The target is the aldehyde-activating protein from Paracoccaceae.

Target sequence: MAASCLCGACRFTLPGPAGEITACHCHQCRSLSGHYSASFDVEEAAVEWLSRDGLAEYRTKGGGVRGFCNGCGSSLWFRAADGGFSVEAGAVDGPTGGRLAGHIFVAEKGRYYAIDDGLPQVPGWE

Starting antibody Fv, with heavy (HC) and light (LC) chains each numbered sequentially: VH: EVTLKESGPALVKPTQTLTLTCTFSGFKFTSKRAFIGWIRQPPGKALEWLANIYSSDKKKYNPSLKNRLTISKDTSKNQVVLTMTNMDPVDTATYYCARFIIFSFRVWGQGTMVTVSS VL: DIQMTQSPSSLSASVGDRVTITCLASEDIRGVLAWYQQKPGKAPKLLIYAAKNLDSGVPSRFSGSGSGTDYTLTISSLQPEDFATYYCQQDYTGLITFGGGTKVEIK

Predicted complex (target, then binder):
Amino acid sequence: MAASCLCGACRFTLPGPAGEITACHCHQCRSLSGHYSASFDVEEAAVEWLSRDGLAEYRTKGGGVRGFCNGCGSSLWFRAADGGFSVEAGAVDGPTGGRLAGHIFVAEKGRYYAIDDGLPQVPGWE
Amino acid sequence: EVTLKESGPALVKPTQTLTLTCTFSGFKFTSKRAFIGWIRQPPGKALEWLANIYSSDKKKYNPSLKNRLTISKDTSKNQVVLTMTNMDPVDTATYYCARFIIFSFRVWGQGTMVTVSS
Amino acid sequence: DIQMTQSPSSLSASVGDRVTITCLASEDIRGVLAWYQQKPGKAPKLLIYAAKNLDSGVPSRFSGSGSGTDYTLTISSLQPEDFATYYCQQDYTGLITFGGGTKVEIK
Repeated sequence: MAASCLCGACRFTLPGPAGEITACHCHQCRSLSGHYSASFDVEEAAVEWLSRDGLAEYRTKGGGVRGFCNGCGSSLWFRAADGGFSVEAGAVDGPTGGRLAGHIFVAEKGRYYAIDDGLPQVPGWE
Repeated sequence: EVTLKESGPALVKPTQTLTLTCTFSGFKFTSKRAFIGWIRQPPGKALEWLANIYSSDKKKYNPSLKNRLTISKDTSKNQVVLTMTNMDPVDTATYYCARFIIFSFRVWGQGTMVTVSS
Repeated sequence: DIQMTQSPSSLSASVGDRVTITCLASEDIRGVLAWYQQKPGKAPKLLIYAAKNLDSGVPSRFSGSGSGTDYTLTISSLQPEDFATYYCQQDYTGLITFGGGTKVEIK
């Protein structure tokens, strides 16, 4: 699958299909994405970069790293402190081959929207 | 290709401490969407959840057994370890480890039978 | 703790019958429910996750439904290999509970 930021400065490929996509409603994810984060697990070693020209990193207080484009602001990926890697479904240029499977950290959900898709919701995760 | 296997003693005396090891392969224990848990089943009875350990090292325990249980991991050995203190004959059960990926236990070990008897 | 009340505890049915098993949660679990099949001497096998999604390779005669506190597993046409005990499971807060099980016997 091909993925990129809005302006095209960040471009990469990753294996598909995405499978199960998880929506995270925590404050960090809402702040970084402008809504909730919808992401899926990827083996980082399987990611092939075509261009990193705009790639920037933000280290979170929890030790994770968020990858984004510094030109256009697109949120692209997250690397957990223990090495787990995930990609934003919205960064995939075509079909992901996956579906939203459920919602985590719903206790931190924004008050401006409802979750009405009938999918499972948990107040946290850990 | 994902596998989990339980190992430990088949027989434990009352009051002793049980230590069980779950050895896993076919995945890295790094996904924020997954954890490994322990479940037991007394002969002829229902499944009972015991404990979870997340890749972050956060842990959750069955509240009725919390003071008897300790869960830990050694990712360099691909192992999760459960310790249960003060064993009693009512703790006789098959003990399973299983990988949880959001909303379900997707892969189970074969289980190991532990008998608690004098 | 969230209690799961599963019913019936056992049932007997003929091949081809429609079988329905229910789980009642003591509070709203927001669709965070799984169904497992267990045959004697074997580990449980996942059938349905997130209330209604079939696991890969599970026959289409199995279906899950429900929301809130009330959840149902249906076998549309019972087959001889469906003789087993079935368990529901919730993990809404990560403090996991199972239903008491339903033993399905083939006449």

All structures and outcomes here are computed predictions, not measurements.

The first design, HC R33N, has far lower predicted affinity than the starting antibody, our initial template. In CDR-H1, the arginine hydrogen-bonds to target T22 and rests against target D41. With asparagine, the antibody has no reliable placement, suggesting that a short, neutral amide cannot replace arginine's reach and charge.

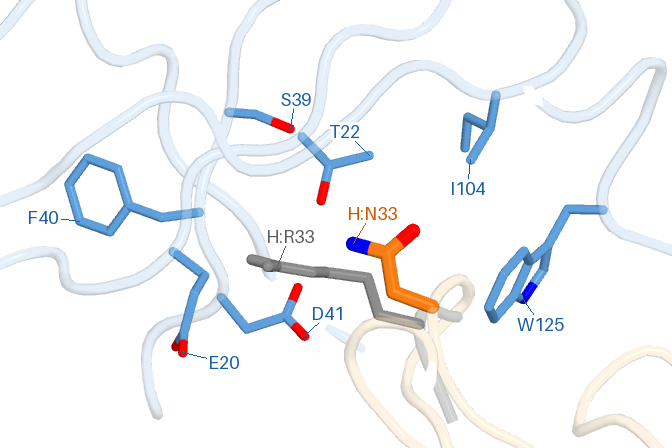
HC R33N near target T22, S39 and D41, with the old side chain gray, the new one orange and target residues blue. These views use one predicted model apiece and draw its polar contacts as dashes; some don't hold up in repeat predictions, and the text doesn't count them.

LC I29F appears highly detrimental to predicted binding. This CDR-L1 isoleucine only grazes target Q121, yet phenylalanine leaves the binding mode uncertain. So slight a contact does not explain the loss, though the larger ring might disturb the loop's own packing.

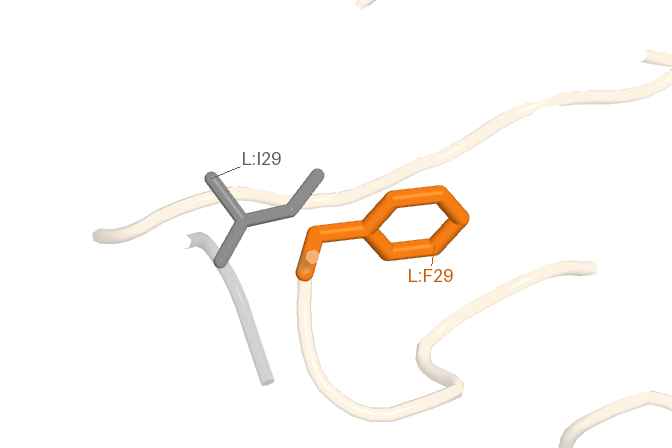
LC I29F, with no target residue near enough to be drawn.

For HC S56R, the computed verdict is strongly unfavorable. The CDR-H2 serine hydrogen-bonds to target E126. Arginine might seem a natural partner for that glutamate, but no convincing complex emerges. Perhaps the site has room for a small hydroxyl and little more.

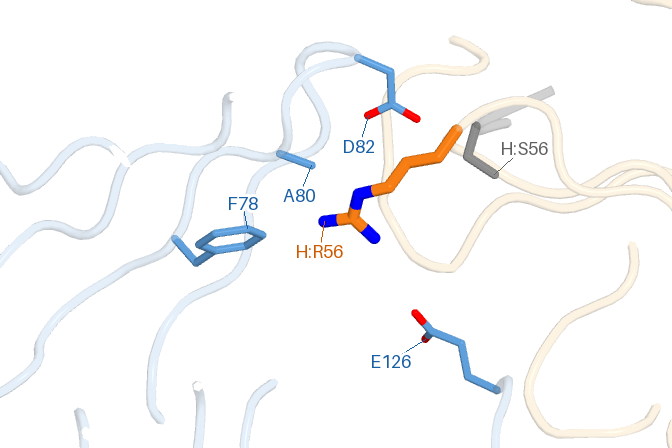
HC S56R with target F78, A80, D82 and E126.

HC F103L falls far behind the template in the predictions. The CDR-H3 phenylalanine lies against target G102 and P120, whereas the leucine design cannot be placed with confidence. Glycine and proline offer surfaces that a flat ring probably covers better than a branched side chain.

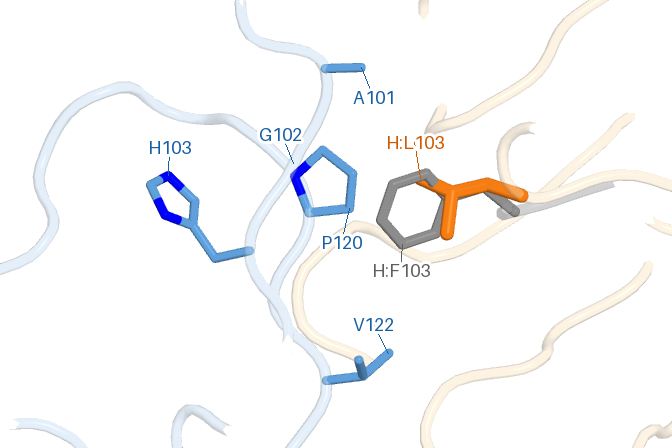
HC F103L, laid onto the template's pose, with target G102, P120 and V122.

Modelled affinity drops sharply with HC K28H. The CDR-H1 lysine forms a salt bridge with target E43, and with histidine the complex is unresolved. Being shorter and mostly uncharged at neutral pH, histidine is probably a poor stand-in for that pairing.

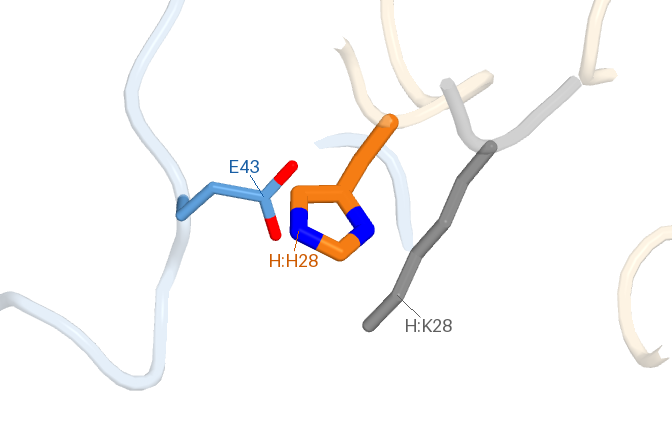
HC K28H beside target E43.

HC I102L appears beneficial to predicted binding. In CDR-H3, isoleucine packs against target W125 alone, while leucine also reaches target T22 and I104. Moving the branch one carbon outward seems to fit the same hydrophobic bulk more snugly. Elsewhere, HC K32 gains contact with target F78, and HC K60 with target E126. This design becomes the template.

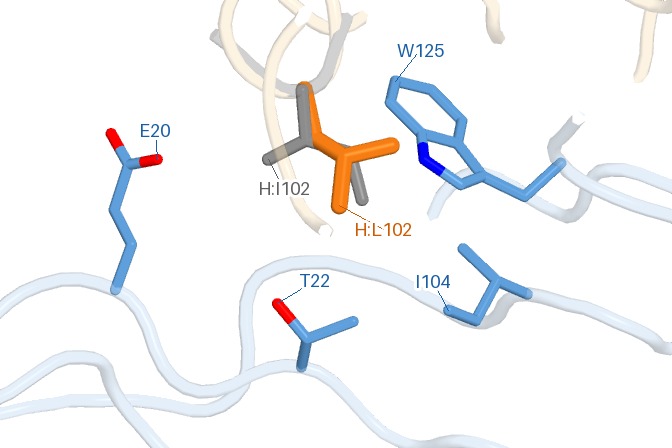
HC I102L among target E20, T22, I104 and W125.

The computed verdict on LC R30A is unfavorable. This CDR-L1 arginine packs against target Q121 and hydrogen-bonds to it, including backbone to backbone. Alanine merely brushes target P120 and Q121. Even the backbone bond disappears, hinting that the side chain helps hold this stretch of loop in place.

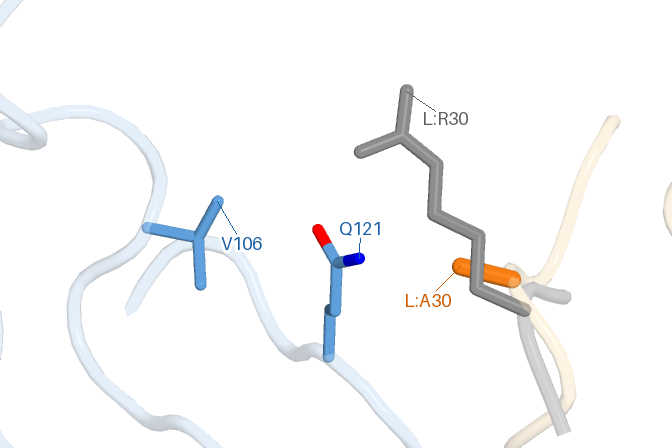
LC R30A with target V106 and Q121.

LC G31N is predicted to outperform the template. The CDR-L1 glycine hardly reaches target P120, but asparagine settles against it and hydrogen-bonds to the backbone of target G118. A small amide seems well suited to the free backbone groups of this target loop. The substitution joins HC I102L in the template.

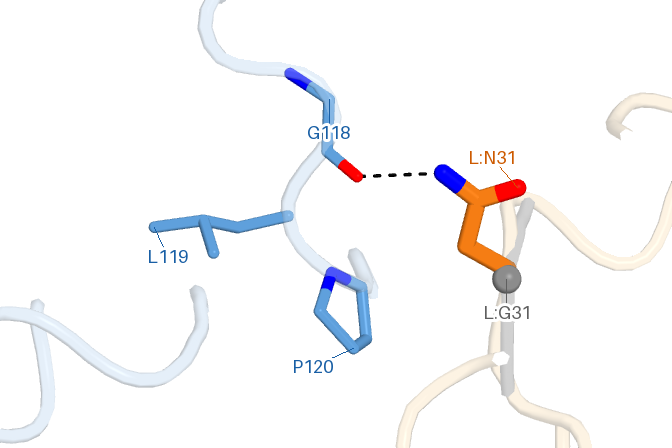
LC G31N alongside target G118, L119 and P120.

Predicted affinity holds about level with LC R30N. Asparagine keeps the backbone pairing and the packing with target Q121, losing only arginine's additional hydrogen bond. That bond and the positive charge look dispensable here. The template keeps its arginine.

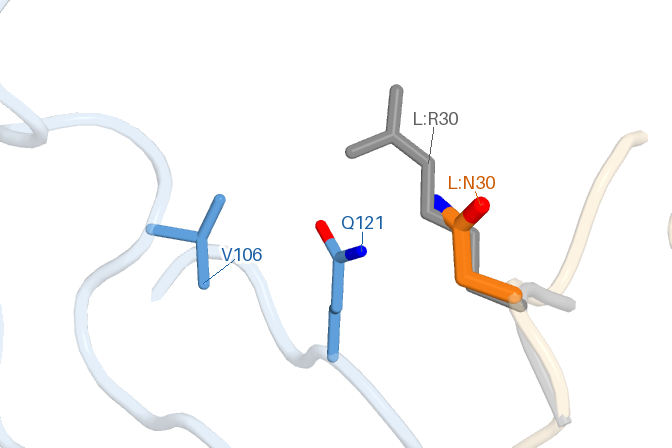
LC R30N near target V106 and Q121.

LC R30T appears largely inconsequential for modelled binding, and the template is unchanged. Threonine retains the backbone pairing with target Q121 and trades arginine's other contacts for a further hydrogen bond to that residue's backbone. The pairing, which alanine loses, may be what matters most, although the alanine design also lacks LC G31N.

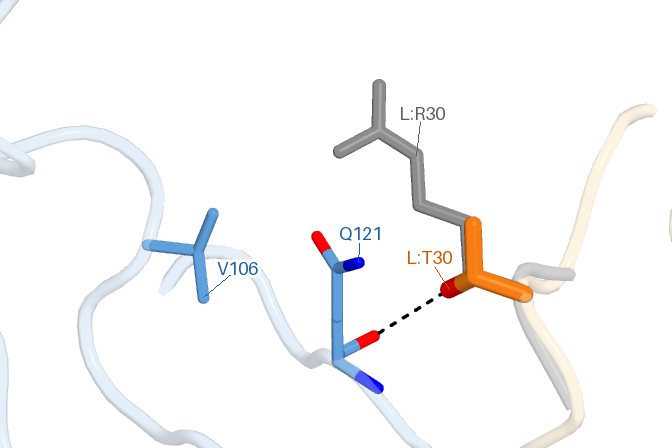
LC R30T beside target V106 and Q121.

For HC Y54H, the binding prediction is unfavorable. The CDR-H2 tyrosine spans target W125 and E126, while the smaller histidine keeps only the tryptophan contact. The change also spreads. HC K32 loses its packing against target A80 and its backbone hydrogen bond to target W125, and HC S56 loses its bond to target E126. New contacts, from HC F35, K58 and L102 to target E126, W125 and E20 respectively, apparently do not compensate.

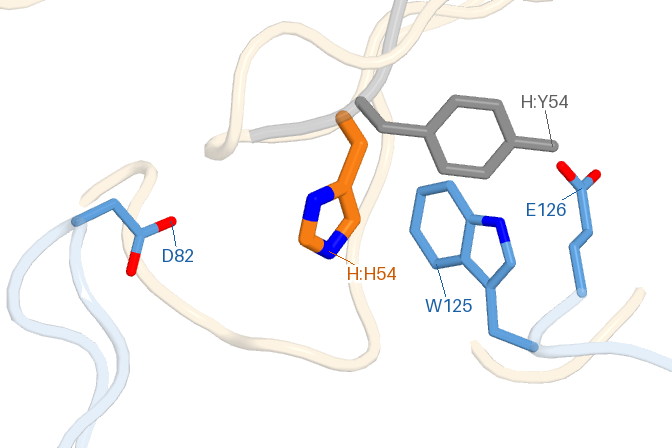
HC Y54H with target D82, W125 and E126.

HC R33T underperforms the template in the predictions. Threonine still touches target T22, but gives up arginine's hydrogen bond there and the contact with target D41. Together with the asparagine result, this suggests that the acidic target strand favors a long, positive side chain.

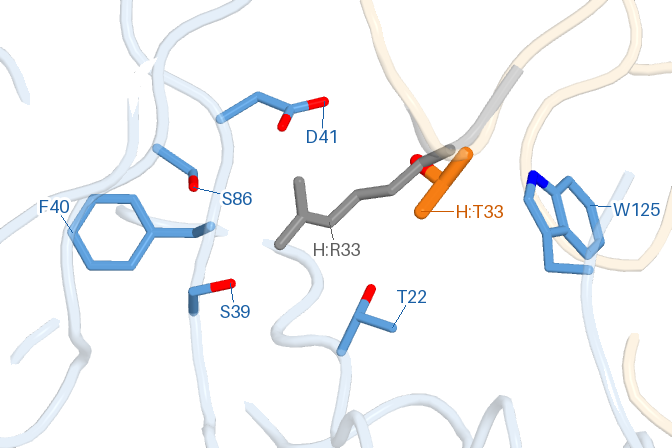
HC R33T among target T22, S39, F40 and D41.

HC F103L, now on the template carrying HC I102L and LC G31N, again cuts predicted affinity steeply. Here phenylalanine covers target V122 as well as G102 and P120, and leucine still yields no dependable complex. The improved neighbor in CDR-H3 does not seem to make the ring expendable.

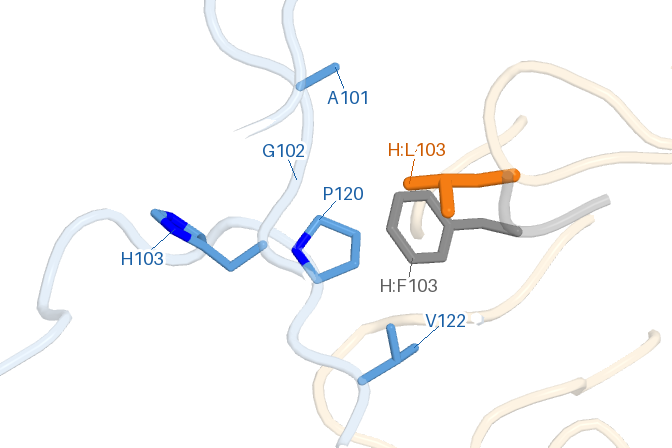
HC F103L near target G102, P120 and V122.

LC V32L appears very damaging to computed binding. The CDR-L1 valine nestles against target P120 and V122, while leucine leaves the antibody's position in doubt. Both are hydrophobic, so the likely trouble is extra length or altered branching in a close fit.

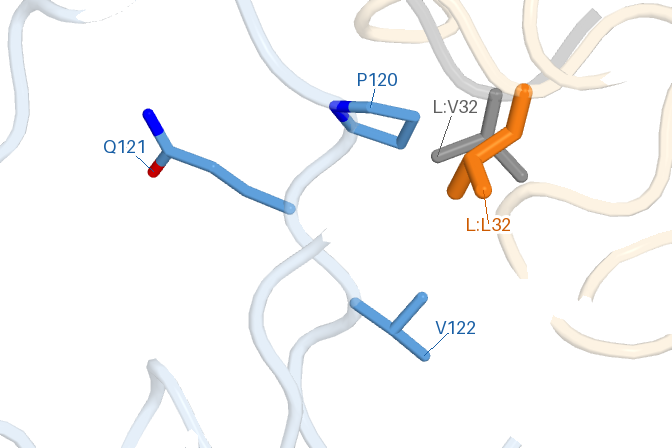
LC V32L with target P120, Q121 and V122.

The predicted verdict on HC T30N is favorable. In CDR-H1, threonine only skims target D82, G83 and G84, whereas asparagine packs against that last glycine. With no side chain in the way, the longer, flat amide can plausibly approach the target backbone closely. This substitution enters the template.

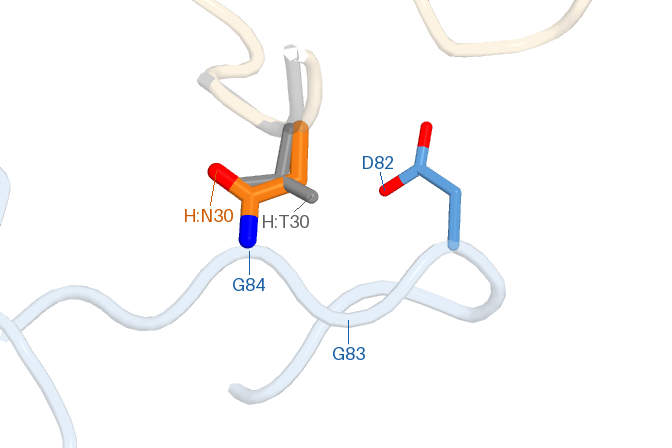
HC T30N alongside target D82, G83 and G84.

HC F35I trails the template by a wide margin in predicted binding. Both residues touch target W125 from CDR-H1, but contacts vanish elsewhere: HC K32 with target A80, HC K60 with target E126, and HC L102 with target I104. The phenylalanine ring may therefore support the arrangement of the surrounding loops.

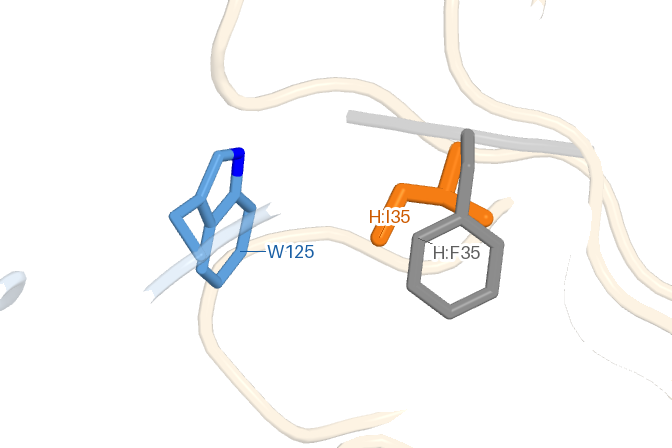
HC F35I beside target W125.

The best design combines HC T30N/I102L with LC G31N. It is predicted to bind far better than the starting antibody, and its interface is modelled with confidence.

Final sequence: VH: EVTLKESGPALVKPTQTLTLTCTFSGFKFNSKRAFIGWIRQPPGKALEWLANIYSSDKKKYNPSLKNRLTISKDTSKNQVVLTMTNMDPVDTATYYCARFILFSFRVWGQGTMVTVSS VL: DIQMTQSPSSLSASVGDRVTITCLASEDIRNVLAWYQQKPGKAPKLLIYAAKNLDSGVPSRFSGSGSGTDYTLTISSLQPEDFATYYCQQDYTGLITFGGGTKVEIK

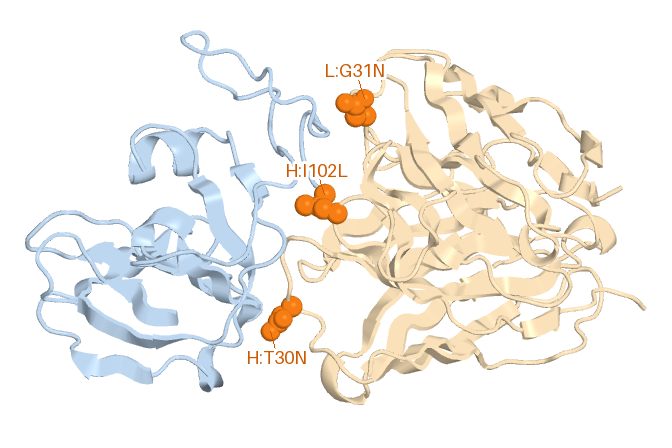
The final complex, with the target pale blue, the antibody pale orange, and HC T30N/I102L and LC G31N as orange spheres.

For this target, the predictions favor closely fitted hydrophobic side chains along its C-terminal loop. Target W125 is best served by aromatic rings at HC 35 and 54 and leucine at HC 102, with the untested HC F100 alongside. Target P120 and V122 suit phenylalanine at HC 103 and a compact valine at LC 32.

Around that core, they favor long, positive side chains at HC 28 and 33, facing target E43 and D41, and a small hydroxyl at HC 56 for target E126. Asparagines at HC 30 and LC 31 add contact with target glycines. LC 30 accepts arginine, asparagine or threonine, all of which keep the backbone pairing with target Q121.

The predictions argue against shrinking the tested aromatics, shortening the basic residues at HC 28 and 33, trimming LC 30 to alanine, or adding bulk at HC 56, LC 29 or LC 32.